# Tuning a nanobody against an acylphosphatase

The target is an acylphosphatase from Actinomycetota, a small enzyme that hydrolyzes acyl phosphates. The site centers on a loop running into a helix, with an exposed phenylalanine and charged side chains nearby.

Target sequence: MSDERARRLTVHGRVQGVFFRASTRDQAERHGVRGWVANRPDGSVEAWLEGEAGAVAEVERWIRDGGPPDAAVDDVAGEDVDPAGHTRFEMRRG

Starting nanobody: QVQLVESGGGLVQPGGSLRLSCAASGFTGDIYFMAWFRQAPGKEREGVSWLRARTDRTTYVDSVKDRFTISRHNANNTVYLQMNMLKPEDTAIYYCAASDAPDADADDTAYLYWGQGTQVTVSS

Numbering is sequential along each chain, with no antibody scheme applied. All structures and binding effects here are computed, so treat them as plausible guesses rather than measurements.

At the start, the nanobody's Phe33, Trp50, Thr59 and Ala106 surround target Phe19. Its CDR2 arginines pair with target Asp70, and its CDR3 aspartates with target Arg21. Every change below is to the nanobody, and each mutant is compared with the incumbent, the best design so far.

## 1. Arg105

With arginine in place of Asp105, the mutant is predicted to perform worse than the incumbent. This CDR3 aspartate hydrogen-bonds to the target backbone at Gly17 and Phe19 and forms a salt bridge with target Arg21. Arginine likely loses those bonds and repels Arg21, and no reliable binding mode emerges.

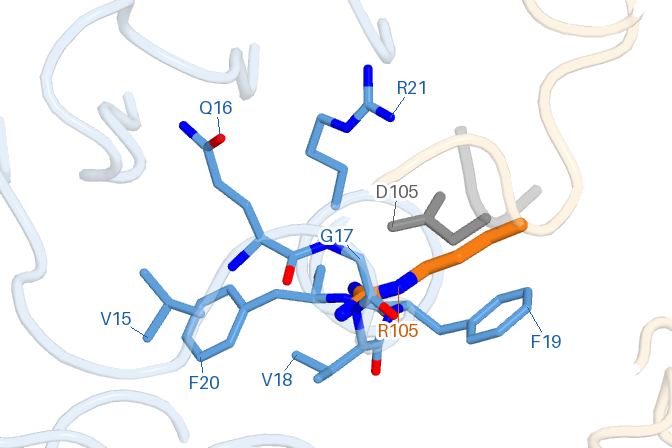
Arginine (orange) in place of Asp105 (gray), overlaid on the earlier pose, with target Gly17, Phe19 and Arg21 (blue). The close-ups each come from a single predicted structure, whose polar contacts are dashed; a bond that most other predictions lack is treated as absent in the text.

## 2. Tyr105

Tyrosine in place of Asp105 seems to hurt predicted binding. The mutant cannot be placed with confidence. Since a neutral ring also loses, repulsion is probably only part of the story: the target loop appears to want a compact anion.

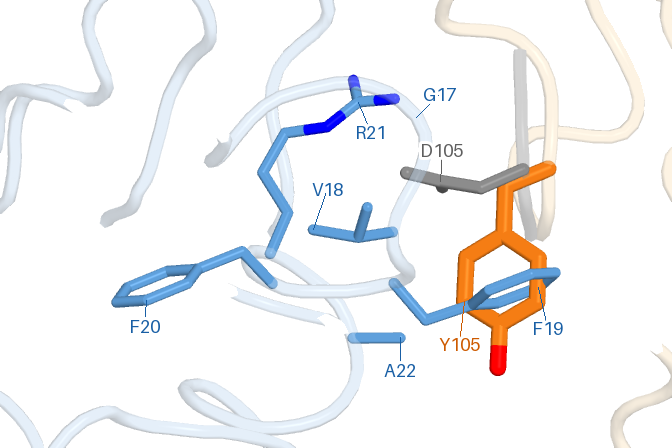
Tyrosine in place of Asp105, overlaid on the earlier pose, with target Gly17, Phe19 and Arg21.

## 3. Lys57

Lysine in place of Arg57 yields a binder expected to grip more firmly than the incumbent. Either side chain forms a salt bridge from CDR2 to target Asp70, so the contacts don't explain the gain. Lys57 is carried forward.

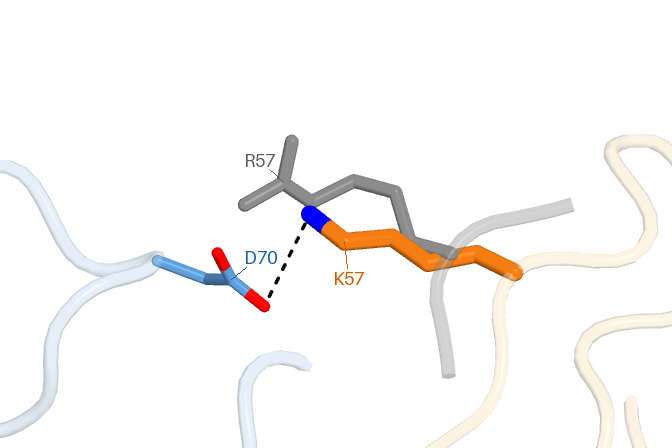
Lysine in place of Arg57, with target Asp70.

## 4. Ile106

A quick look at isoleucine in place of Ala106: it seems to hurt modelled binding. Alanine rests against target Phe19, whereas the mutant has no dependable placement. The branched side chain may fit poorly in this arrangement of CDR3.

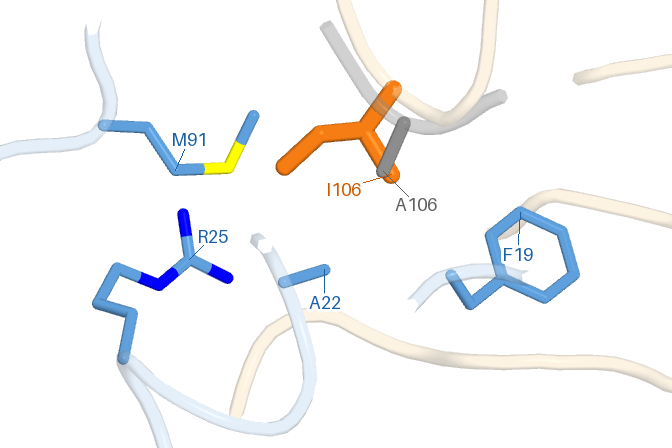
Isoleucine in place of Ala106, with target Phe19, Ala22 and Met91.

## 5. Asn103

With asparagine in place of Asp103, predicted performance falls far below the incumbent's. This CDR3 aspartate hydrogen-bonds to target Asn39 and, through its backbone, to target Arg21. Asparagine keeps the shape but drops the charge, which may unsettle this pose, though the mutant's structure is too uncertain to tell.

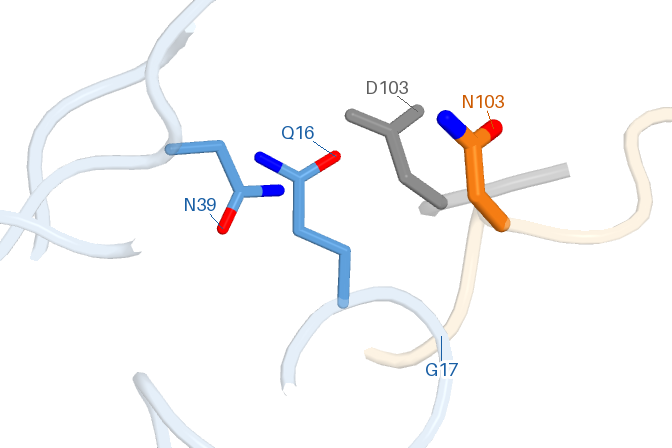
Asparagine in place of Asp103, with target Gln16, Gly17 and Asn39.

## 6. Tyr106

Tyrosine in place of Ala106 seems to hurt badly in the prediction. No clear docking replaces alanine's contact with target Phe19, presumably because a large ring overfills the space there.

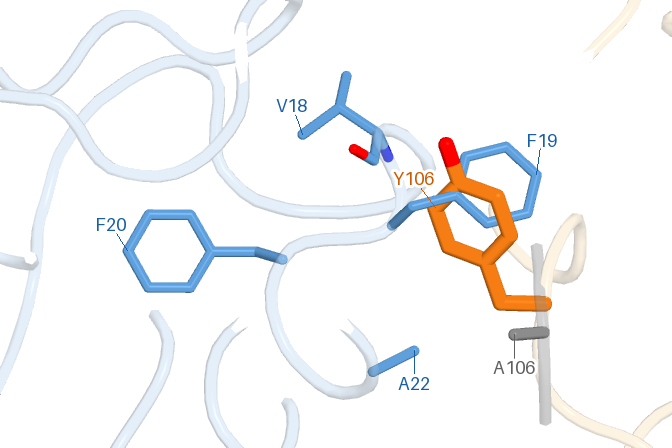
Tyrosine in place of Ala106, overlaid on the earlier pose, with target Phe19 and Ala22.

## 7. Phe57, Arg103 and Gly105

Phenylalanine in place of Lys57, arginine in place of Asp103 and glycine in place of Asp105 yield a far weaker predicted grip. The old residues engage target Asp70, Asn39, Arg21 and the loop backbone, while the mutant finds no convincing fit. Losing complementary charges is a likely cause, but the blame cannot be divided.

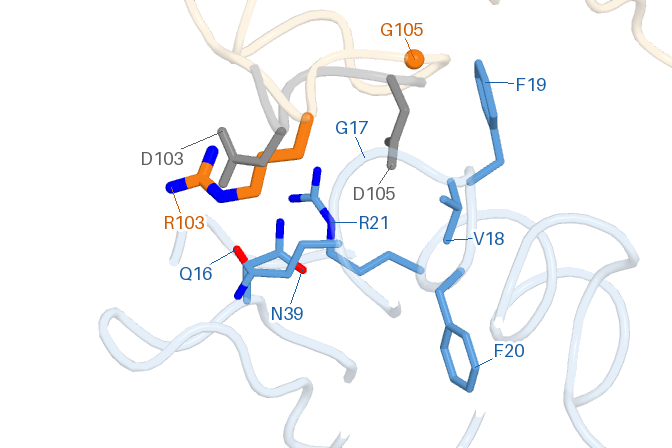
Arginine in place of Asp103 and glycine in place of Asp105, overlaid on the earlier pose, with target Phe19, Arg21 and Asn39.

## 8. Asn103, Ile106 and Tyr109

The short answer on asparagine in place of Asp103, isoleucine in place of Ala106 and tyrosine in place of Thr109: predicted binding improves greatly. All three carry forward.

The pose shifts. Position 103 trades its hydrogen bonds to target Arg21 and Asn39 for packing against Gln16. Ile106 reaches beyond target Phe19 to Arg21 and Met91. Tyr109 has no consistent contact, where threonine grazed target Arg93.

Elsewhere, binder Phe33 now meets target Gly17, and binder Arg52 lies against target Val18 and Phe19. The binder gives up the Lys57 salt bridge, the Ala104 backbone bond to target Arg21, and Asp107's packing against that arginine.

Asn103 and Ile106 each lost alone, so their value apparently depends on context, perhaps on the new pose. Tyr109 has not been tried alone, and no single change gets the credit.

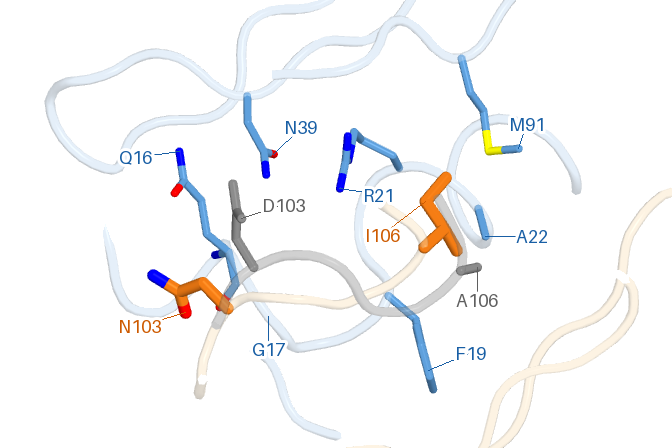
Isoleucine in place of Ala106 and asparagine in place of Asp103, with target Gln16, Phe19, Arg21 and Met91.

## 9. Trp59

With tryptophan in place of Thr59, the mutant is predicted to perform worse. The ring keeps this CDR2 position's contacts with target Phe19 and Ala22 and adds Ser23 and Asp26. However, binder framework residues Tyr60 and Asp62 lose their respective backbone hydrogen bond and salt bridge to target Arg25, which probably outweighs the extra packing.

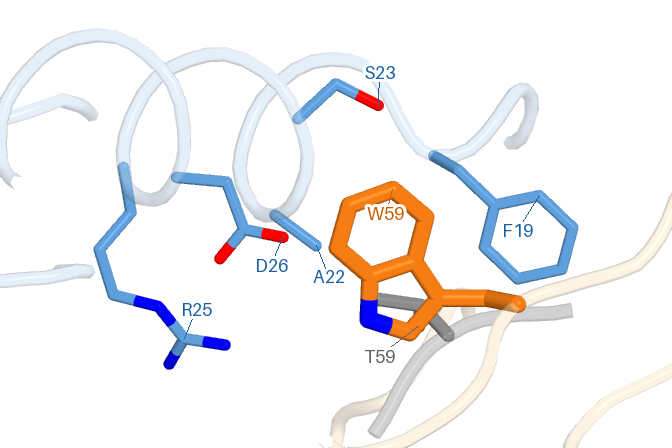
Tryptophan in place of Thr59, with target Phe19, Ala22, Arg25 and Asp26.

## 10. Leu102

Leucine in place of Pro102 seems to hurt computed binding severely, leaving the pose unresolved. Proline only brushes target Gly17, so direct contact explains little. Its rigid ring may hold CDR3 in shape.

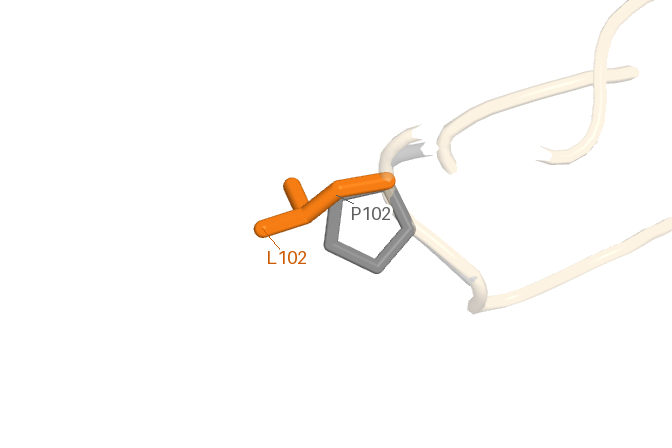
Leucine in place of Pro102, overlaid on the earlier pose, with no target residue close enough to draw.

## 11. Phe50, Gly52 and Ser59

Phenylalanine in place of Trp50, glycine in place of Arg52 and serine in place of Thr59 yield a binder expected to grip far less firmly. All the original residues touch target Phe19, and Arg52 also bonds to the target's Gly17 backbone and Asp70. No trustworthy complex results, plausibly because shrinking them together hollows out CDR2's binding face.

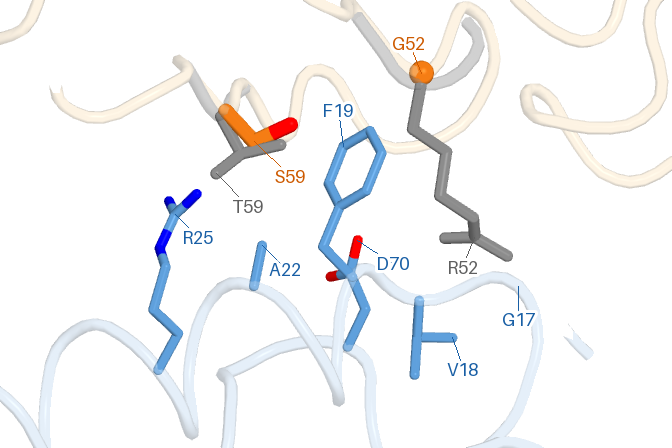
Serine in place of Thr59 and glycine in place of Arg52, overlaid on the earlier pose, with target Gly17, Phe19 and Asp70.

## 12. Asn55

A quick check of asparagine in place of Thr55: modelled binding drops sharply. The hydrogen bond from this CDR2 position to target Asp70 survives, but the packing against it goes, as does binder Lys57's contact with target Pro69. Threonine's branched shape may matter alongside its hydroxyl.

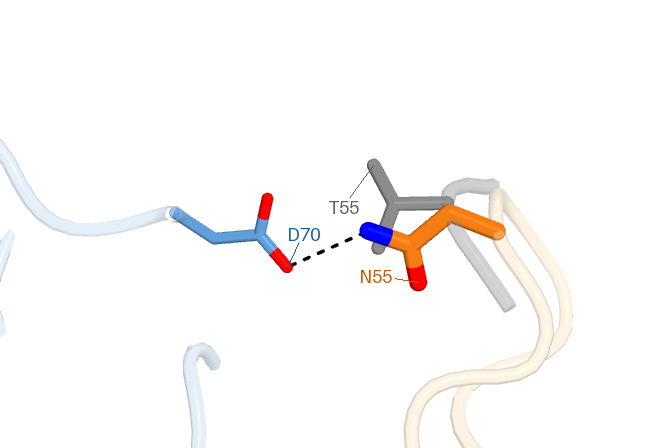
Asparagine in place of Thr55, with target Asp70.

## 13. Arg57

With arginine in place of Lys57, the mutant is predicted to outperform the incumbent, and it takes over. Lysine touches only target Pro69, while arginine lies against Phe19, Pro69 and Asp70 and restores the Asp70 salt bridge. This reverses mutant 3, suggesting that the longer reach and flat guanidinium group suit the shifted pose.

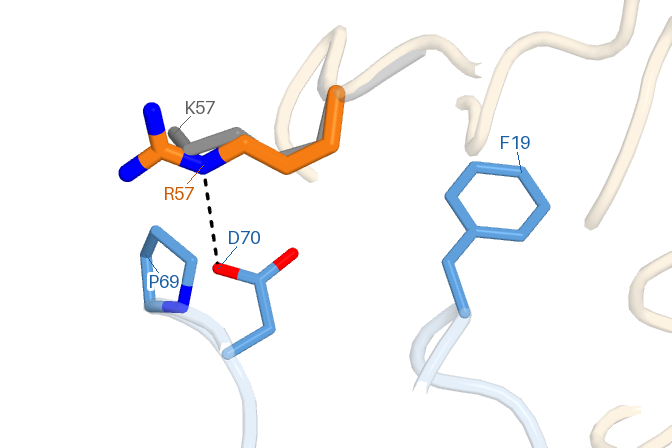
Arginine in place of Lys57, with target Phe19, Pro69 and Asp70.

## 14. Ser105

Serine in place of Asp105 seems to hurt greatly in the prediction, with no settled binding mode. Aspartate now bonds to the target backbone at Val18 and Phe19 and still pairs with Arg21. A short, neutral hydroxyl probably cannot do both jobs.

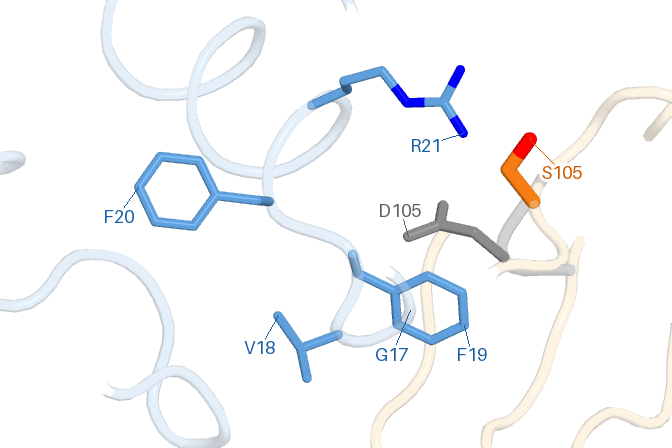
Serine in place of Asp105, overlaid on the earlier pose, with target Val18, Phe19 and Arg21.

## 15. Val59, Val102 and Leu105

Valine in place of Thr59, valine in place of Pro102 and leucine in place of Asp105 yield a much looser predicted grip and an uncertain placement. Leucine cannot reproduce aspartate's polar bonds, and losing proline may relax CDR3. The effect of Val59, where threonine touches target Phe19 and Ala22, cannot be separated out.

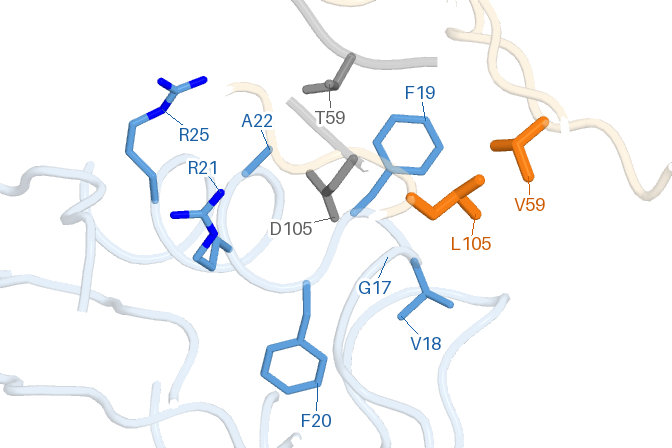
Leucine in place of Asp105 and valine in place of Thr59, with target Phe19, Arg21 and Ala22.

## 16. Trp106

In brief, tryptophan in place of Ile106 seems very costly to predicted binding. Isoleucine nestles among target Phe19, Arg21 and Met91, but the mutant has no credible fit. As with tyrosine here, the ring is probably too bulky.

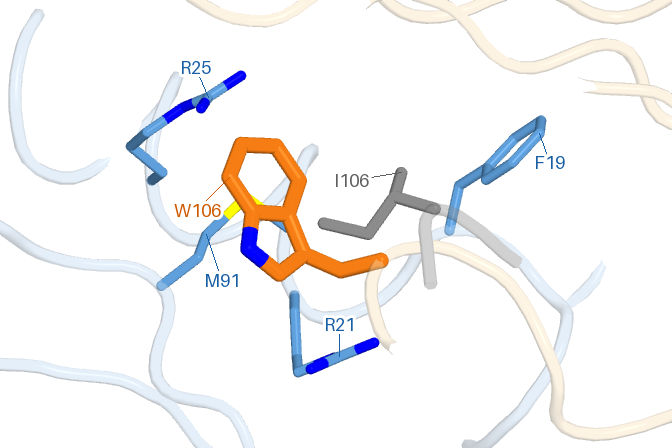
Tryptophan in place of Ile106, with target Phe19, Arg21 and Met91.

## 17. Ile59, Val106 and Phe109

With isoleucine in place of Thr59, valine in place of Ile106 and phenylalanine in place of Tyr109, predicted performance is about level with the incumbent, which stays. Ile59 keeps target Phe19 but loses Ala22, Val106 keeps target Phe19 and Met91 but loses Arg21, and Phe109 rests on target Arg93, as Tyr109 does by now.

Binder Asn103 gains a hydrogen bond to target Gln16. That may help offset losing the Asp62 salt bridge to target Arg25 and the Asp105 bond to target Val18.

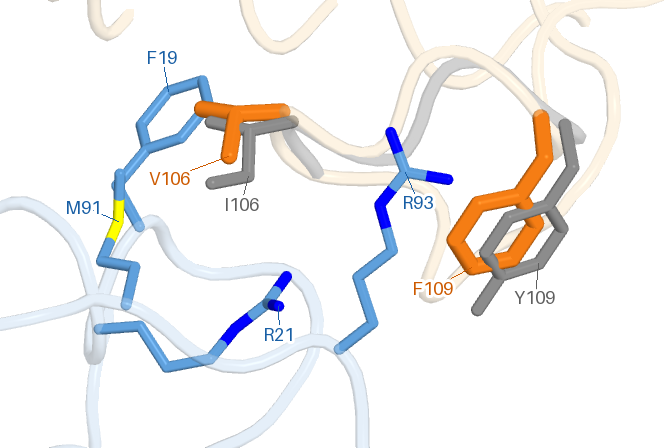
Valine in place of Ile106 and phenylalanine in place of Tyr109, with target Phe19, Met91 and Arg93.

## What this target wants

The best design is mutant 13, predicted to bind far better than the start. It carries Asn103, Ile106 and Tyr109, with the original Arg57 restored.

Final sequence: QVQLVESGGGLVQPGGSLRLSCAASGFTGDIYFMAWFRQAPGKEREGVSWLRARTDRTTYVDSVKDRFTISRHNANNTVYLQMNMLKPEDTAIYYCAASDAPNADIDDYAYLYWGQGTQVTVSS

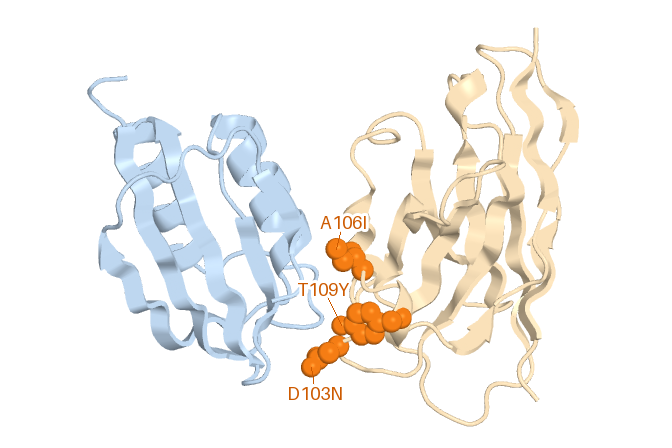
The final complex, with the target pale blue, the binder pale orange and side chains that differ from the start as orange spheres.

The predictions favor aspartate at binder position 105, where it engages both the target's loop backbone and Arg21. They also favor enclosing target Phe19 with binder Phe33, Trp50, Arg52, Thr59 and a modest aliphatic residue at 106, with isoleucine succeeding in company with Asn103 and Tyr109. Target Asp70 is best met by binder Arg52, Thr55 and, in the final pose, Arg57, while framework Tyr60 and Asp62 hold target Arg25.

They disfavor replacing the binder's Asp105 or Pro102, putting large aromatics at 59 or 106, using asparagine at 55, and trimming the CDR2 face wholesale. Preferences at 57, 103 and 106 appear to depend on context, so revisit those positions whenever the pose moves.